Mutating a minibinder against a Cna protein B-type domain protein from Mucilaginibacter

Target sequence: MRKYLPIFALLALLSKAAFCQEIIDTPIEHYIVYKDPKVIKVKINPPFAITGRVIGMNLENVQGVMVTNICTAETAKTDNNGIYHIHAAKGDTLAFVIPKYSNELRGIKPSRENLNIILIKRKADSFVNKSPGRDYSKALSDDNELYRILEKDAKLEGKWIY

Starting binder sequence: MSDEELAKLQVYIIMLLHQIRNARAQLKALRASGDADEEEIFDVEQYLRLLKHKFKEAAAMARAEGYDDIDHLLVRFGLDDDDDFDLDDFDDDD

Folding the sequences together gives this model.
Amino acid sequence: MRKYLPIFALLALLSKAAFCQEIIDTPIEHYIVYKDPKVIKVKINPPFAITGRVIGMNLENVQGVMVTNICTAETAKTDNNGIYHIHAAKGDTLAFVIPKYSNELRGIKPSRENLNIILIKRKADSFVNKSPGRDYSKALSDDNELYRILEKDAKLEGKWIY
Amino acid sequence: MSDEELAKLQVYIIMLLHQIRNARAQLKALRASGDADEEEIFDVEQYLRLLKHKFKEAAAMARAEGYDDIDHLLVRFGLDDDDDFDLDDFDDDD
């Protein structure tokens, strides 16, 4: 569908957008956070494919998890088997987001083309609506122990994609 | 707002914080350098101000929808020591 500018016009638009145009759209499908190339200089590494599975605390596959390369804005979703496919380069970060679960962020290393994720379902709780410091540290420690146990169980149950 | 829209809003917030962290690091490097001129520094400062403004708008929207993980994200991005990200402030500077 030609609702968008031709490719040559898109390239010209990118040149002019470097200084004068900001397009930030809170409607989620089409938001663009404008980057000024003069302001942010980023090392570019070649992208490669990443595949993995997202599971929850009961080792259940989690469908509909939004997987985003926050460096490129590429977005994918997990299917009914909890499997996703996305591209990333060394140094990129993937975000795994679905409501009522923890946000998981993962930095990408070139030796890993498979990235499996465990999401911890957070209870909607307002009783922790106080100073974050000490409470966050204990909660993080408990989450790390739970994650370690679940990772072992996921391997034993054959949930991981290698 | 649907669950899918809220998830996209949260991803948008994460992307803003990532860009803010990168812009802060660039600004720090420019200020430490003897080579950067005032125009370069000003451009990064204006960009950072824009990003922080967009973050405040998005964060307020997310809080209105009941998502309150933003403080955790600030800690994860190393931005919890910046006064511009005080999420308990009411916006009284319109």

All structures and binding outcomes here are predicted by computation, not measured.

Round 1. Problem: Would a binder with Glu5Leu, Lys8Tyr and Gln10Ala outcompete the starting design? Solution: No, it is predicted to lose heavily. In the binder's first helix, Lys8 originally rests against target Met66, while Gln10 touches target Val97 and hydrogen-bonds to target Asn103. Alanine cannot make that side-chain bond, but the variant has no reliable placement, so the cause remains open.

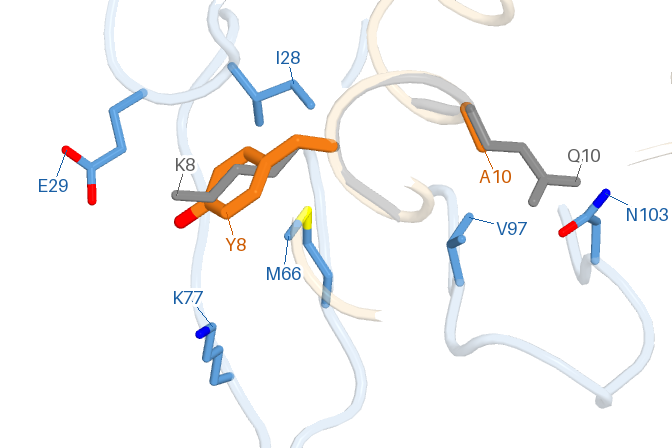
Lys8Tyr and Gln10Ala are overlaid on the earlier pose near target Met66, Val97 and Asn103, with old side chains gray, new ones orange and target residues blue. These views use one predicted model apiece and draw its polar contacts as dashes; the text goes by what most predictions agree on, which may be fewer bonds.

Round 2. Problem: Would you expect Glu5His and Leu9Met to loosen the binder's hold? Solution: Yes, the predicted hold loosens. Neither first-helix position touches the target consistently, before or after. The binder shifts and its Arg76 gains a salt bridge with target Glu104, so the contacts leave the decline unexplained.

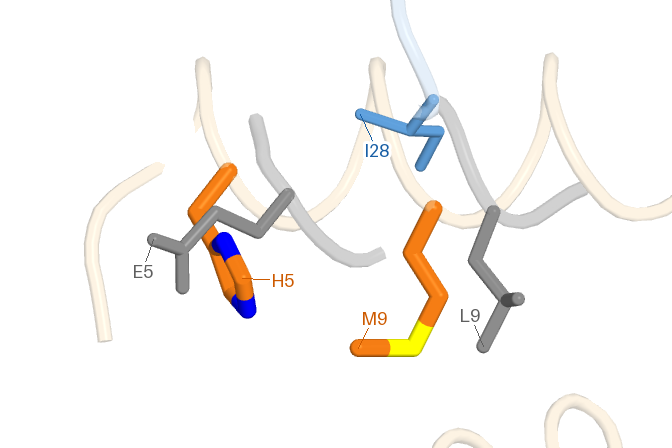
Glu5His and Leu9Met are shown with target Ile28.

Round 3. Problem: After Lys8Glu and Leu16Arg, how well does the binder bind? Solution: Far less well, the prediction says, with no dependable pose. Leu16, in the first helix, had no lasting target contact. Glutamate shortens the side chain that lay against target Met66 and reverses its charge, a possible but unisolated cause.

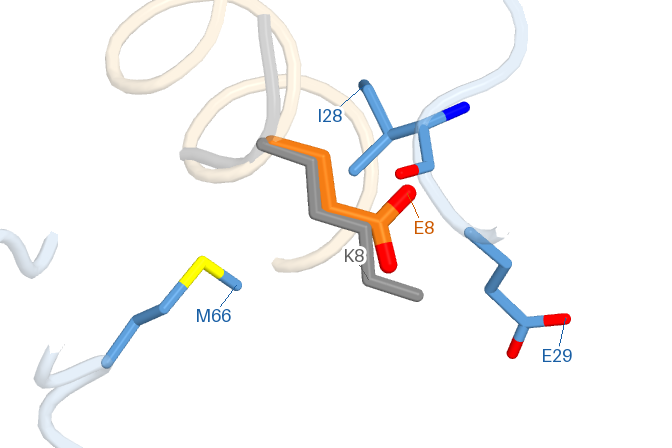
Lys8Glu is overlaid on the earlier pose beside target Ile28, Glu29 and Met66.

Round 4. Problem: Should Lys8Asp, Met15Phe and Phe77Met go into affinity maturation? Solution: No; they sharply undermine predicted binding and leave the placement uncertain. Besides changing Lys8, they put a rigid ring where flexible Met15 fitted against target Tyr31, Ile70 and Ala73, and remove the third-helix ring touching target Leu105. Any of these could disturb the packing.

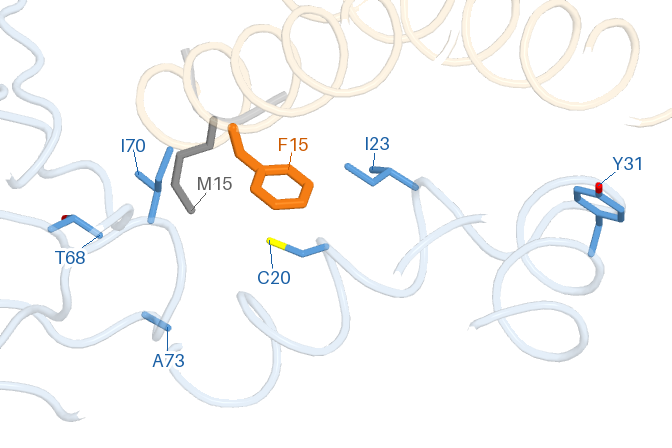
Met15Phe is shown with target Tyr31, Ile70 and Ala73.

Round 5. Problem: Would a Glu4Tyr and Tyr67Leu variant outcompete the best design so far, still the starting sequence? Solution: No, it is expected to fall far behind, without a trustworthy pose. Tyrosine cannot keep Glu4's salt bridge to target Lys77, and leucine replaces a loop ring that lay on target Pro99. Either loss might matter.

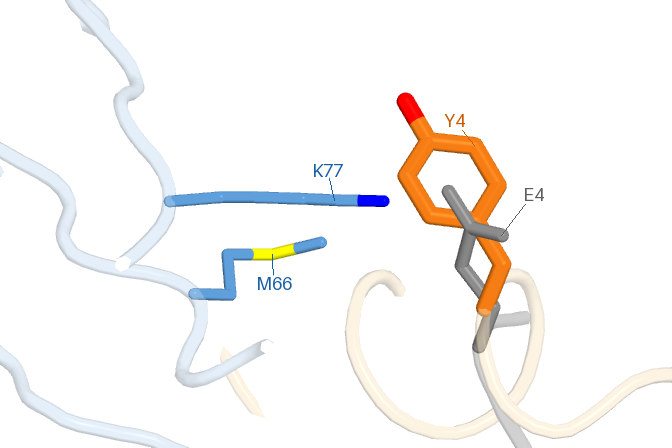
Glu4Tyr is shown with target Met66 and Lys77.

Round 6. Problem: Would you expect Val75His to loosen the binder's hold? Solution: No, the predicted hold tightens, and the mutation is kept. Valine in the third helix made no stable contact, whereas histidine reaches target Tyr136, plausibly because its longer, flat side chain suits an aromatic neighbor. As the pose adjusts, binder His72 leaves that tyrosine and binder Tyr12 meets target His30.

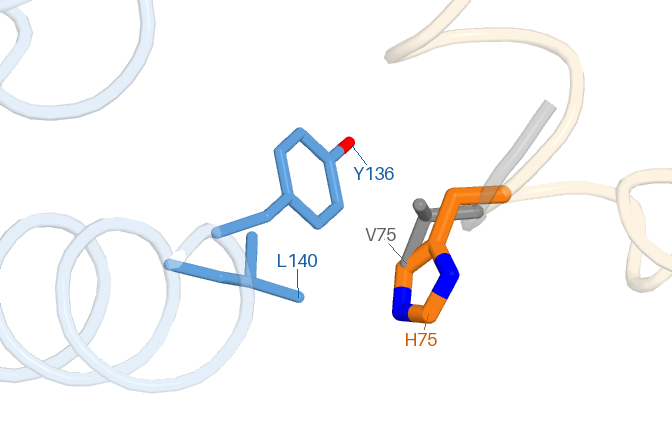
Val75His is shown with target Tyr136 and Leu140.

Round 7. Problem: After Asp71Glu, how well does the binder bind? Solution: Probably about as well as before, by prediction, and Asp71 stays. This third-helix acid goes from grazing target Tyr136 to grazing target Phe127 and Val128, apparently trading one marginal contact for another.

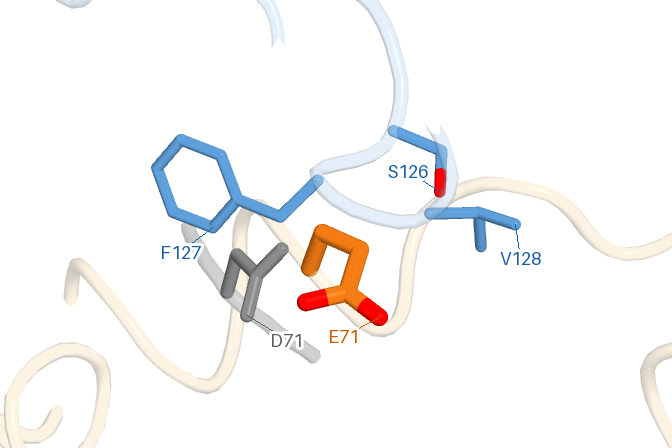
Asp71Glu is shown with target Ser126, Phe127 and Val128.

Round 8. Problem: Should Glu4Gln, Tyr12Asp and Leu51Trp go into affinity maturation? Solution: No; they weaken predicted binding. Neutral Gln4 loses the salt bridge to target Lys77, and short Asp12 loses the packing on target His30. Both are plausible costs. Position 51, in the second helix, makes no sustained contact either way.

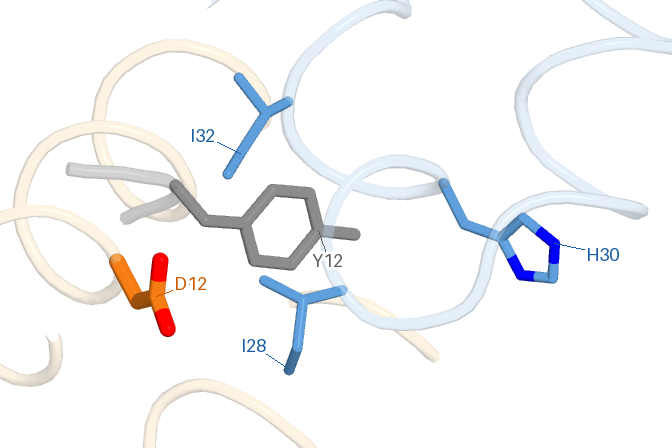
Tyr12Asp is shown with target Ile28, His30 and Ile32.

Round 9. Problem: Would a Glu5Lys, Val44Ala and Arg76Ala variant outcompete the best design so far? Solution: No, it is predicted to lose. Faint contacts disappear between position 5 and target Ile28, 44 and target Val39, and 76 and target Asn103. In the shifted pose, binder Leu6 gains target Pro99 but binder Tyr12 leaves target His30. Small losses may add up.

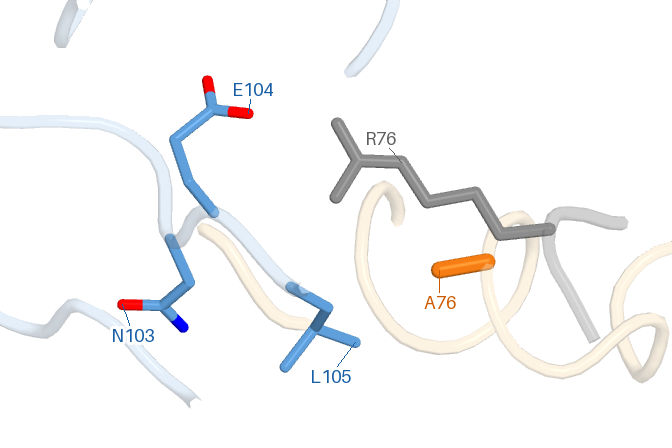
Arg76Ala is shown with target Asn103, Glu104 and Leu105.

Round 10. Problem: Would you expect Gln19Met, His72Ile and Asp80Phe to loosen the binder's hold? Solution: No, the modelled hold tightens, and all three carry forward. Ile72 trades a hydrogen bond to target Tyr136 for packing on target Asp125 and Val128. Loop residue 80, previously unengaged, now lies against target Val128 and Asn129, and binder Asp71 hydrogen-bonds to that asparagine. The added nonpolar contact may outweigh what is lost: position 19 leaves target Tyr34, and binder Tyr12 and His75 also lose their packing.

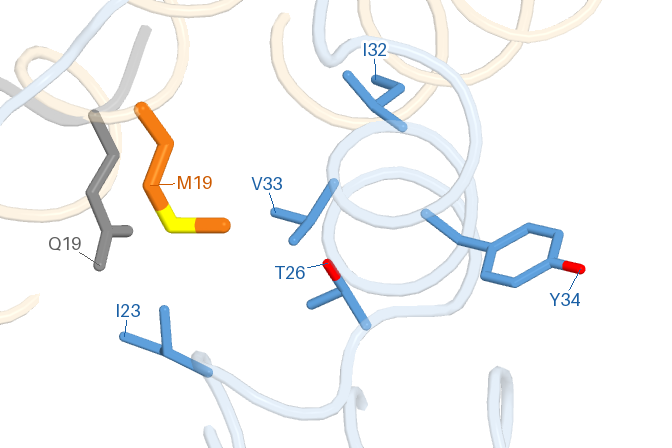
Gln19Met is shown with target Ile32, Val33 and Tyr34.

Round 11. Problem: After Lys28Ala, Lys54Ala and Asp68Asn, how well does the binder bind? Solution: Less well, according to the prediction. Neither helical lysine held a target contact, and Asn68, in a loop, only brushes target Lys123, Ala124 and Asp125. The effect may be indirect: despite gains elsewhere, the repositioned binder's Val11 leaves target Met66, its Met15 leaves target Ala73, and its Asp71 loses the hydrogen bond.

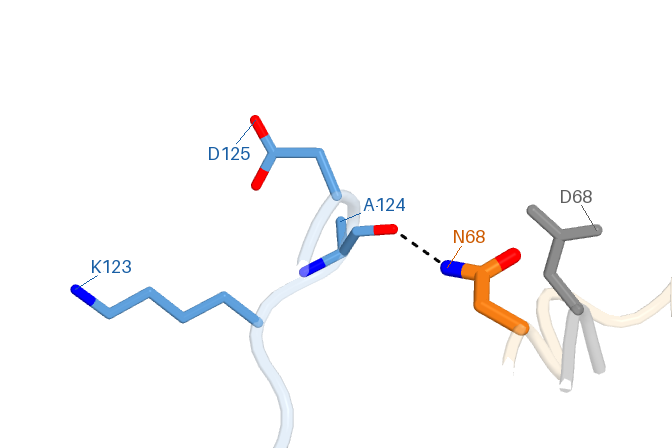
Asp68Asn is shown with target Lys123, Ala124 and Asp125.

Round 12. Problem: Should Met19Gln and Asp69Glu go into affinity maturation? Solution: Yes; they boost predicted binding and are kept. The restored glutamine hydrogen-bonds to the backbone of target Tyr34, where methionine had no firm contact. In the third helix, Asp69 only skimmed target Lys121, while the longer glutamate touches target Ser102 and forms a salt bridge with target Arg122. Either polar link could explain the gain, though binder Asp71 leaves target Asn129.

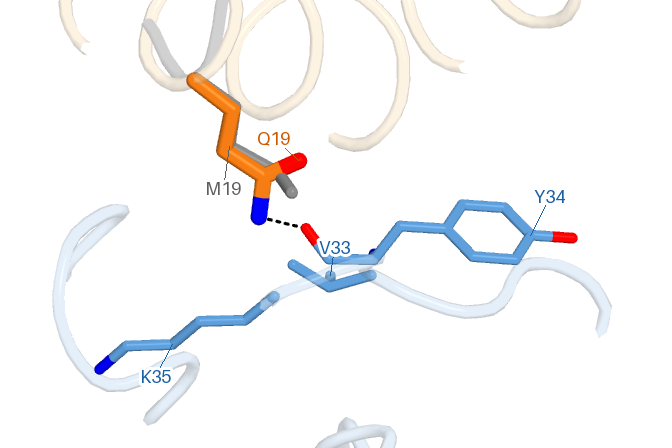
Met19Gln is shown near target Val33, Tyr34 and Lys35, with the old binder overlaid on the new pose.

Round 13. Problem: Would a Leu6Ala, Tyr12Asp and Gln46Ser variant outcompete the best design so far? Solution: No, the prediction puts it behind. Positions 6 and 46 make little or no contact either way, but Asp12 gives up the ring's packing on target Tyr31, and binder Lys8 slips off target Met66. Tyr12Asp is the likeliest cause, having also accompanied the loss in round 8, though never tested alone.

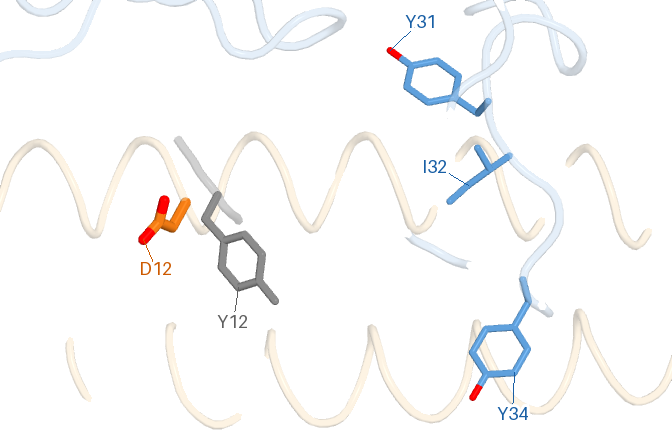
Tyr12Asp is shown with target Tyr31, Ile32 and Tyr34.

Round 14. Problem: Would you expect Lys8Phe to loosen the binder's hold? Solution: Yes, the computed hold loosens. The ring keeps target Met66 but exchanges target Ile28 for target Phe8 and Leu11, and binder Glu4 loses its salt bridge as the pose moves. Since tyrosine, glutamate and aspartate here also appeared in losing variants, lysine's flexible chain and positive tip seem better suited.

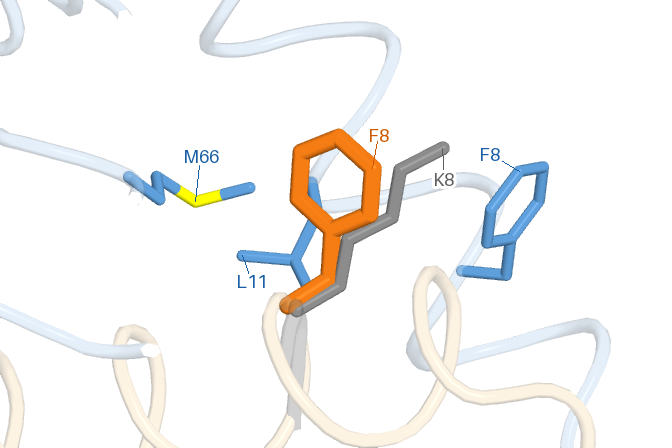
Lys8Phe is shown near target Phe8, Leu11 and Met66, with the old binder overlaid on the new pose.

Round 15. Problem: After Val11Gln and Tyr67Val, how well does the binder bind? Solution: Far less well in the prediction. Val11 nestled among target Ile28, Met66, Thr68 and Val97; polar glutamine keeps only the middle two, suggesting a poor match to this largely nonpolar patch. Val67 also forfeits tyrosine's hydrogen bond and packing with target Asn103, so the blame cannot be divided.

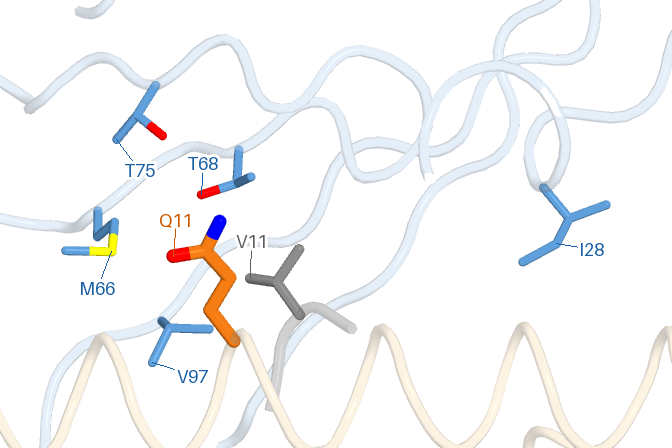
Val11Gln is shown with target Ile28, Met66, Thr68 and Val97.

The best design overall comes from round 12, carries Asp69Glu, His72Ile, Val75His and Asp80Phe, and is predicted to bind far better than the start.

Final binder sequence: MSDEELAKLQVYIIMLLHQIRNARAQLKALRASGDADEEEIFDVEQYLRLLKHKFKEAAAMARAEGYDEIDILLHRFGLFDDDDFDLDDFDDDD

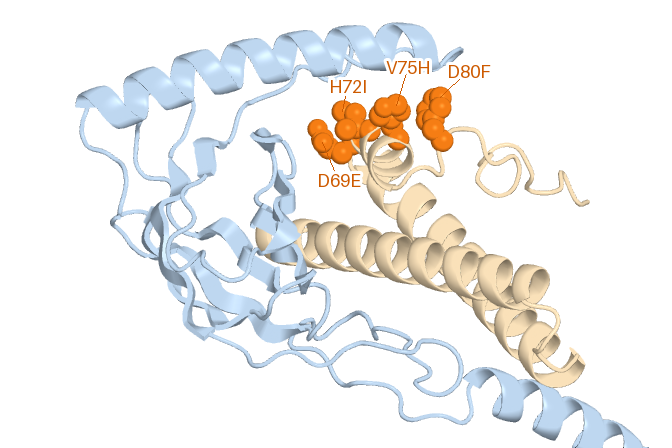
The final complex shows the target in pale blue and the binder in pale orange, with side chains that differ from the start as orange spheres.

For this target, the predictions favor nonpolar binder residues at 11, 14, 15 and 77, covering the surface around target Met66, Ile70, Val97 and Leu105. They favor lysine at 8, tyrosines at 12 and 67, glutamines at 10 and 19 for hydrogen bonds, and glutamates at 4 and 69 opposite target Lys77 and Arg122. Binder Tyr47, never varied, lies along target Tyr34 to Ile40. Binder Ile72, His75 and Phe80 extend the packing to target Val128 and the helix bearing Gly133, Tyr136 and Leu140; of these, only His75 was tested alone.

The predictions argue most directly against phenylalanine at 8. With less certainty, because the mutations came in groups, they discourage acids at 8 or 12, a polar residue at 11, and removing the charge at 4 or the ring at 67.